# Designing a Minibinder for an Asp23/Gls24 Family Protein

The target is an Asp23/Gls24 family envelope stress response protein from the Terrabacteria group.

Target sequence: MSETDQTAERDQTGEPTEPAPQTNESWSPDAVDAVESAVLGVPGVAELYRAKPTLQSAVAAVQRISARGEPPRVVVDGDVLRVVIATDGFAPAPQVARAVHDAALAAAEAAGHALSRVDVRVARVG

Starting binder sequence: NEIYLNKNPNYIIILKTKKGKKLIIAIQIKDKEFEAILLDEDMNTLEYHLSRNIPDEELLKEAKAFVEEEKEEYDVEEVYIFKIER

In silico complex, binder last:
Amino acid sequence: MSETDQTAERDQTGEPTEPAPQTNESWSPDAVDAVESAVLGVPGVAELYRAKPTLQSAVAAVQRISARGEPPRVVVDGDVLRVVIATDGFAPAPQVARAVHDAALAAAEAAGHALSRVDVRVARVG
Amino acid sequence: NEIYLNKNPNYIIILKTKKGKKLIIAIQIKDKEFEAILLDEDMNTLEYHLSRNIPDEELLKEAKAFVEEEKEEYDVEEVYIFKIER
Repeated sequence: MSETDQTAERDQTGEPTEPAPQTNESWSPDAVDAVESAVLGVPGVAELYRAKPTLQSAVAAVQRISARGEPPRVVVDGDVLRVVIATDGFAPAPQVARAVHDAALAAAEAAGHALSRVDVRVARVG
Repeated sequence: NEIYLNKNPNYIIILKTKKGKKLIIAIQIKDKEFEAILLDEDMNTLEYHLSRNIPDEELLKEAKAFVEEEKEEYDVEEVYIFKIER
């Protein structure tokens, strides 16, 4: 809610130490591929669904359709990654979801994307 | 199917849809972690949700937001909330 301009008029003095606005940076198709491949590689994942899109994710979707012919299934909303899967019904859903969480976070970080959290939804079991 | 949150969940929420079906949500929040499981009347797991690295003071807000989302998804008419103490 805060306006950025008032009381802190000279916040930036020389070089940006951590630009808050990496907001115009879409994930590349390669980064999306890496994360989606990591999720699909987790034992017990039966399907990776397309998470609900956001305005930010629409830019990545255009780039991915241009480069790969299909939109991303994982969705980035700020620094939160949303992942929606089905499990095979044999591995416990909490176990699969935790492995997916860790795999997605690691793949995103390896691709150069810092996330504050990963939200994993198991929308179908078995 | 078993309830995967086999520890002590913080909340049990019963949802009654406009068509009379009942659904059960079990929620556990602690240690910067939100977990939720959605069950049908036969105790089959329909959904499981996991979010981590949420500040402890935001966990209840996350749980409330989740319940509101499920109310919309399942066209819920009535909500009954039971807080569980351990």

All structures and outcomes are computed rather than measured, with each effect judged by comparing predicted interfaces.

## The pairing strand and the N-terminal loop

Design 1 puts arginine in place of Ser51 and glutamate in place of Arg52, on the binder's fourth strand. Its predicted binding falls far below that of its parent, the starting binder. In the parent, Ser51 hydrogen-bonds to target Asp119, while Arg52 rests against target His101 and forms a salt bridge with target Asp102. The variant cannot be placed reliably, so its contacts are unknown. Glutamate may be repelled by Asp102, or arginine may be too large for the serine's site.

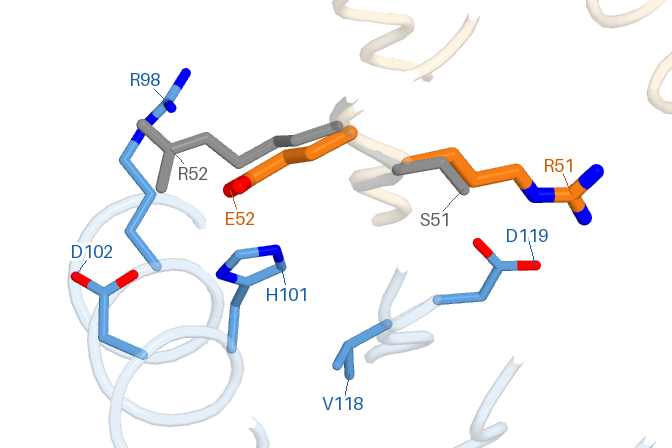
Arg51 and Glu52, overlaid on the parent's pose near target His101, Asp102 and Asp119, with old side chains gray, new ones orange and target residues blue. Only one of the repeated predictions is pictured each time, with dashes for its possible hydrogen bonds; only those that persist from model to model count as bonds in the text.

Design 2 has phenylalanine in place of His49 on the same binder strand, and the modeled complex appears more stable than the parent. Histidine touches only target Arg121, whereas phenylalanine lies across Asp119, Val120 and Arg121 of the target strand. Binder Ser51 also gains a hydrogen bond to target Arg117, and binder Glu69 and Glu70 form salt bridges with target Arg121. The larger, nonpolar ring probably covers the strand better and helps seat the neighboring groups. This design becomes the parent.

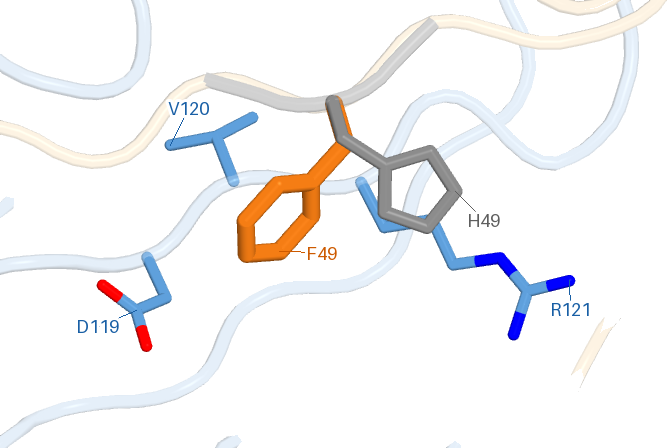
Phenylalanine in place of His49, with target Asp119, Val120 and Arg121.

Design 3 places methionine at the position of Tyr4, in the binder's N-terminal loop. The model suggests essentially unchanged binding. Tyrosine leans on Pro94 of the target helix, while methionine finds no lasting partner, so this contact seems to contribute little. Tyr4 stays.

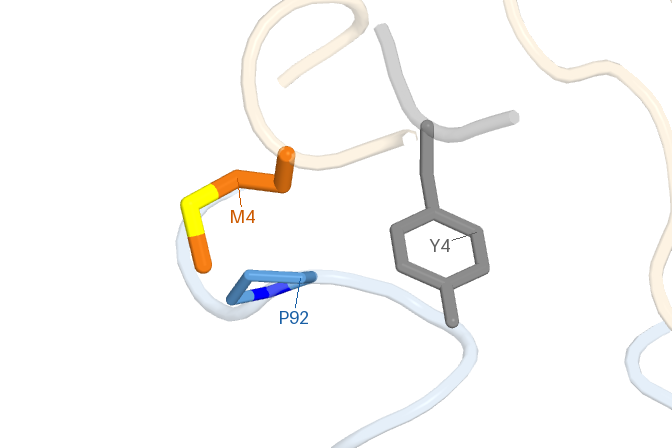
Methionine in place of Tyr4 near target Pro92, with the parent overlaid on the new pose.

Design 4 combines glutamine in place of Tyr4 with glutamate in place of Ser51, and is predicted to underperform the parent by a wide margin. Gln4 still reaches target Pro94 and adds Pro92. Glu51 forms a salt bridge with target Arg117 but brings negative charge against target Asp119, and binder Phe49 loses touch with target Asp119 and Val120. Since position 4 tolerates methionine, glutamate is the likelier cause: a small hydroxyl can hydrogen-bond to both oppositely charged neighbors, whereas a carboxylate repels one. Neither mutation is kept.

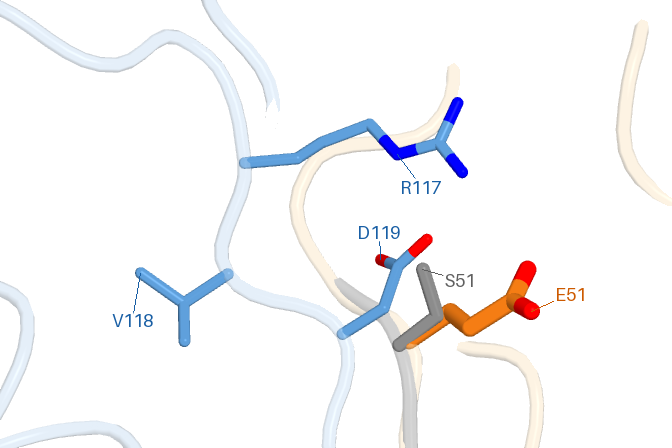
Glutamate in place of Ser51, with target Arg117, Val118 and Asp119.

Design 5 carries phenylalanine in place of Tyr48 on the fourth strand, and the computed complex appears about as stable as the parent. Either ring nestles among target Ala93, Pro94, Ala97 and Val122, and the backbone hydrogen bond to Val122 persists. This nonpolar patch apparently has little use for the tyrosine hydroxyl. The parent is retained.

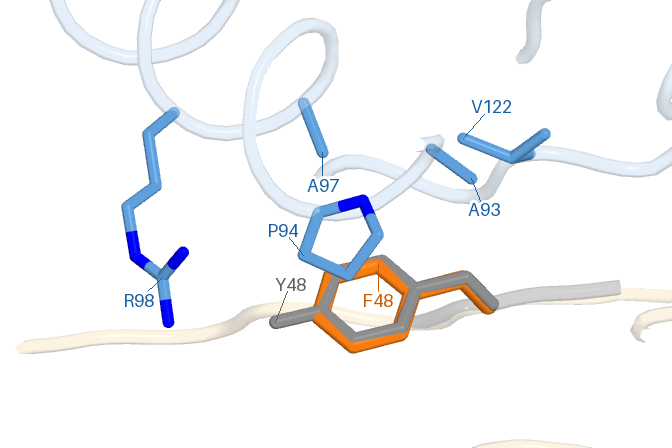
Phenylalanine in place of Tyr48, with target Ala93, Pro94, Ala97 and Val122.

## The polar flanks of the strand

Design 6 has aspartate in place of Glu35 on the binder's third strand and glutamine in place of Glu47 on the fourth. The modeled complex suggests tighter binding. Asp35 preserves the salt bridge to target Arg98. Gln47 stays against target Ala123 and exchanges a salt bridge with target Arg121 for a hydrogen bond, while binder Phe49 loses contact with target Val120. These contacts do not readily explain the gain. A neutral amide may suit an arginine already served by binder Glu69 and Glu70, but neither mutation is tested alone. Both pass into the new parent.

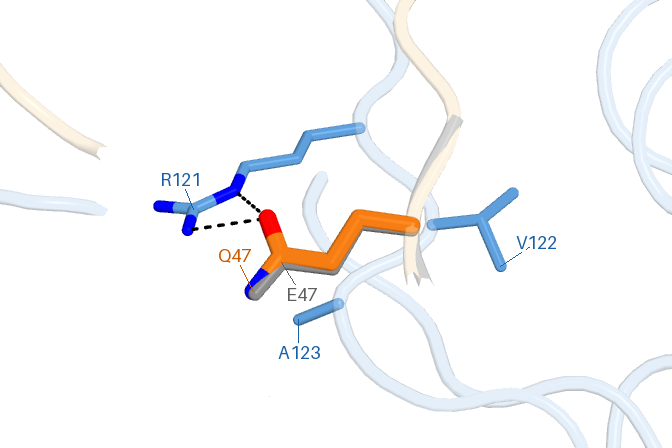
Glutamine in place of Glu47, with target Arg121, Val122 and Ala123.

Design 7 puts isoleucine in place of Gln47 and glutamine in place of Asn53, in the loop after the strand. Its expected binding is far weaker than the parent's. Ile47 touches target Arg121, but its side chain cannot hydrogen-bond and no longer meets target Ala123. Binder residue 53 only grazes the target before and after. Losing the polar contact at position 47 is a plausible cause, though the loop mutation may share responsibility. Both are discarded.

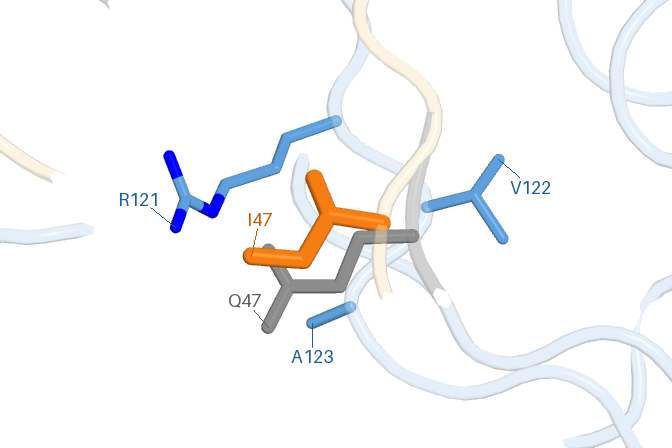
Isoleucine in place of Gln47, with target Arg121, Val122 and Ala123.

Design 8 introduces lysine in place of Gln47 and, on the binder's helix, arginine in place of Glu62. The predicted complex appears much less stable than the parent. Gln47 ordinarily hydrogen-bonds to target Arg121, and Glu62 pairs with target Arg117. The model finds no dependable arrangement for the variant, but both mutations would bring positive charge toward arginines, making repulsion a reasonable inference. The parent stands.

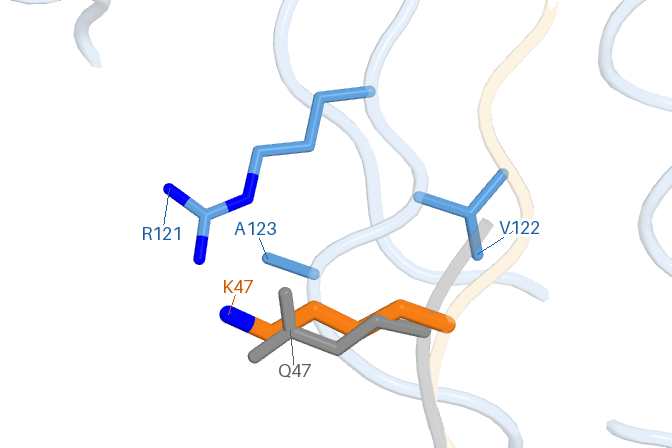
Lysine in place of Gln47, overlaid on the parent's pose beside target Arg121, Val122 and Ala123.

Design 9 has isoleucine in place of Arg52 on the strand and alanine in place of Leu59 on the helix. The model suggests that the pair tightens binding. Ile52 keeps the contact with target His101, giving up the salt bridge to target Asp102 but also removing a positive charge near target Arg98. Binder residue 59 has no consistent target contact in either form. Elsewhere, binder Asn53 gains a hydrogen bond to the backbone of target Ser116, while binder Asp35 and Glu62 lose their salt bridges. Reduced repulsion and a better seated loop may outweigh those losses, although an indirect effect of Ala59 is possible. This design becomes the parent.

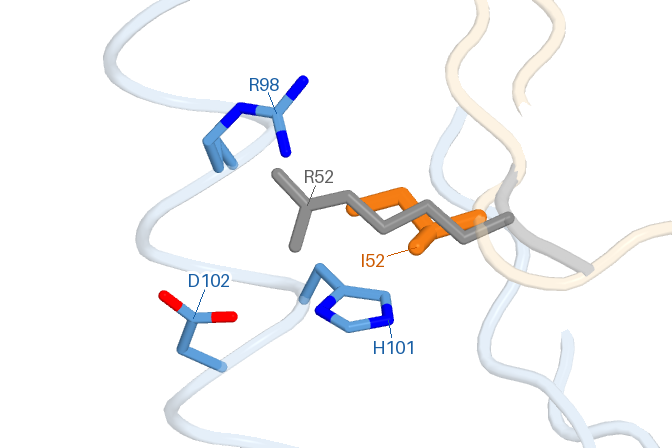
Isoleucine in place of Arg52, with target Arg98, His101 and Asp102.

## The binder's helix and the edges of the interface

Design 10, with aspartate in place of Glu69 on the binder's helix, parallels the parent in predicted binding. The shorter acid still pairs with target Arg121, and binder Glu62 recovers its salt bridge to target Arg117 without evident benefit. Side-chain length seems unimportant here when the charge is preserved. Glu69 stays.

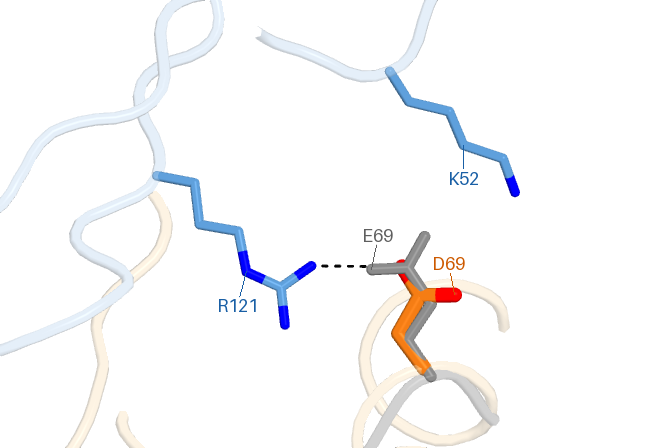
Aspartate in place of Glu69, with target Lys52 and Arg121.

Design 11 carries alanine in place of Ile54 in the loop and glutamine in place of Glu73 on the helix. Its modeled complex appears less stable than the parent. Ala54 still touches target Arg117, and neither side chain at binder position 73 engages the target consistently, but binder Asn53 loses its hydrogen bond to target Ser116. Isoleucine's bulk may help position the loop, though the lost helix charge could also matter. Neither mutation is adopted.

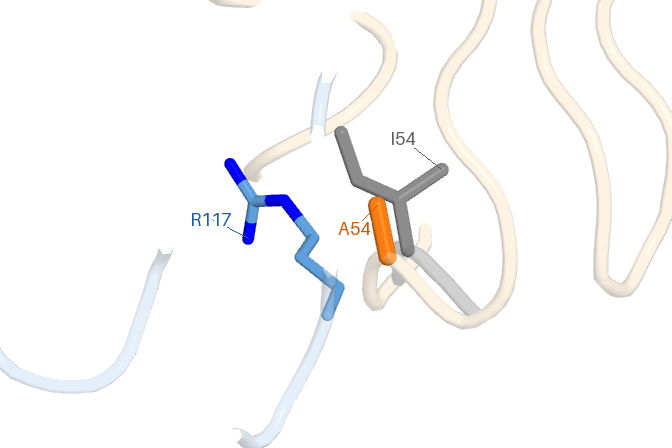
Alanine in place of Ile54, with target Arg117.

Design 12 combines tyrosine in place of Asn53 with aspartate in place of Glu69, and the model suggests looser binding. Tyrosine merely brushes target His101, Ser116 and Arg117, forfeiting asparagine's hydrogen bond to the Ser116 backbone. Asp69 still pairs with target Arg121, which gains binder Glu73 as a partner and loses binder Phe66. Because Asp69 alone is neutral in design 10, tyrosine is the probable cause. The parent is unchanged.

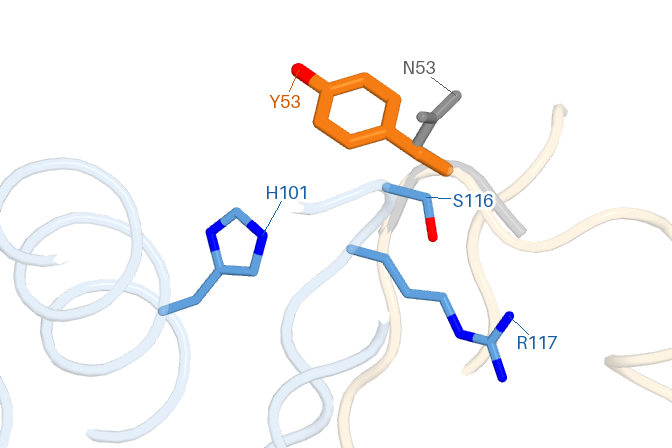
Tyrosine in place of Asn53, with target His101, Ser116 and Arg117.

Design 13 puts isoleucine in place of Phe49 and arginine in place of Glu69. Its computed binding greatly underperforms the parent's. Ile49 touches target Arg121 but no longer covers target Asp119, and Arg69 replaces a salt bridge with a like charge beside Arg121. Binder Phe66 and Glu70 also lose that arginine, and binder Ser51 loses its hydrogen bond to target Arg117. Poorer coverage and repulsion may both contribute, and both mutations are dropped.

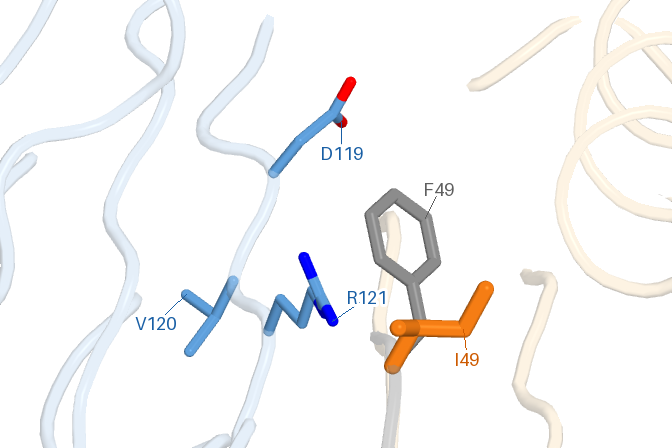
Isoleucine in place of Phe49, with target Asp119, Val120 and Arg121.

Design 14 has aspartate in place of Glu33 on the third strand and alanine in place of Glu70 on the helix. The predicted complex appears roughly as stable as the parent. Their respective salt bridges to target Arg98 and Arg121 disappear, as does the contact of binder Phe66 with Arg121. Such ion pairs may add little because water competes for the charged groups. The parent is kept.

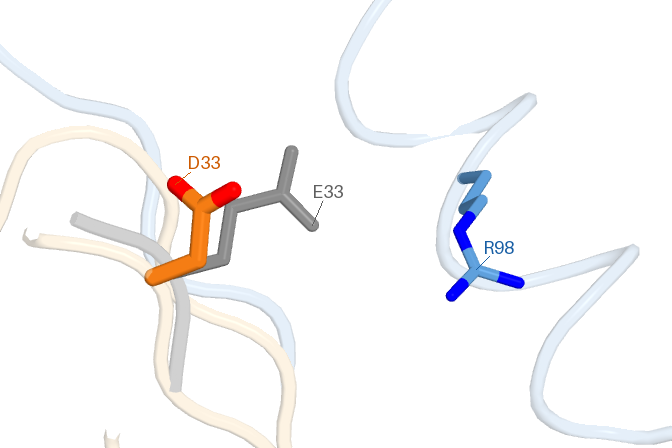
Aspartate in place of Glu33, with target Arg98.

Design 15 introduces serine in place of Asn53 and, on the helix, tyrosine in place of Phe66. The modeled complex suggests weaker binding. Ser53 only skims target Ser116 and Arg117, without the backbone hydrogen bond, and Tyr66 does not maintain phenylalanine's contact with target Arg121. New salt bridges from binder Glu62 and Glu73 fail to compensate. Since design 14 loses the Phe66 contact harmlessly, suspicion falls on the shorter serine, although tyrosine may carry its own cost. Neither is carried forward.

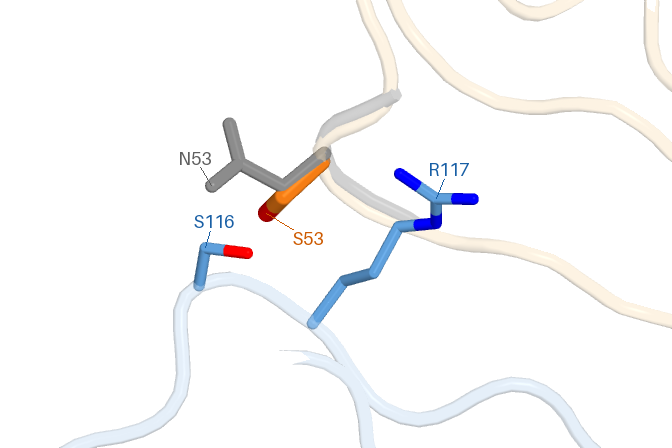
Serine in place of Asn53, with target Ser116 and Arg117.

Design 16, with valine in place of Ile3 in the N-terminal loop, is predicted to bind about as well as the parent. Neither side chain holds a contact with the target, and binder Phe66 again leaves target Arg121 without apparent penalty. Ile3 stays.

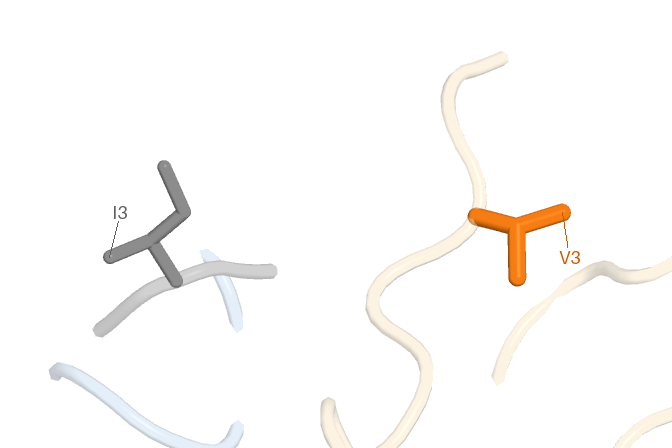
Valine in place of Ile3, with the parent overlaid on the new pose and no target residue near enough to draw.

## The interface as a whole

Design 9 is the best overall, with a confidently modeled interface and predicted binding far better than that of the starting binder. It carries aspartate in place of Glu35, glutamine in place of Glu47, phenylalanine in place of His49, isoleucine in place of Arg52 and alanine in place of Leu59.

Final binder sequence: NEIYLNKNPNYIIILKTKKGKKLIIAIQIKDKEFDAILLDEDMNTLQYFLSINIPDEEALKEAKAFVEEEKEEYDVEEVYIFKIER

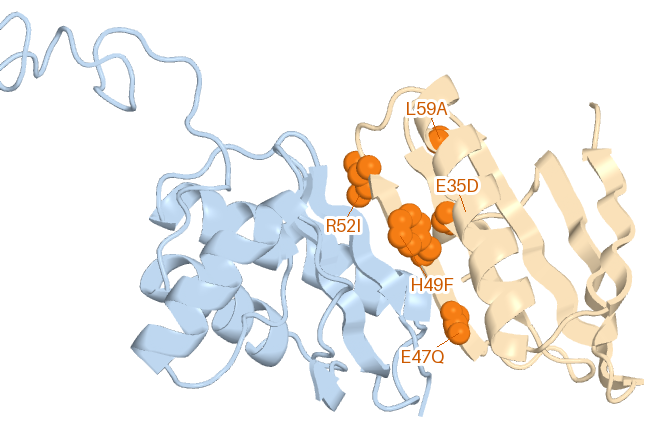
The final complex, with the target pale blue, the binder pale orange and side chains that differ from the start as orange spheres.

The predictions favor a binder that pairs its strand with the target's, through backbone hydrogen bonds from binder residues 48 and 50 to target Val122 and Val120. Tyrosine or phenylalanine at position 48 suits the nonpolar patch between the target's helix and strand, while binder Leu50, never varied, rests on target Ala97 and Arg98. Phenylalanine at position 49, spanning target Asp119 and Arg121, is the only gain traced to a single mutation.

Around this core, the evidence comes mostly from paired mutations. On the binder, it favors neutral, polar glutamine at 47, a small hydroxyl at 51, nonpolar isoleucine at 52 and 54, asparagine at 53 to reach the backbone of target Ser116, and either acid at 69 to meet target Arg121. Binder positions 3, 4, 33 and 70 appear more forgiving.

The predictions disfavor designs that direct positive charge at target Arg117 or Arg121, put a long charged residue at binder position 51, or give up the hydrogen bonds made by binder Gln47 and Asn53. Good packing and well-placed hydrogen bonds along the strand appear to matter more than additional salt bridges.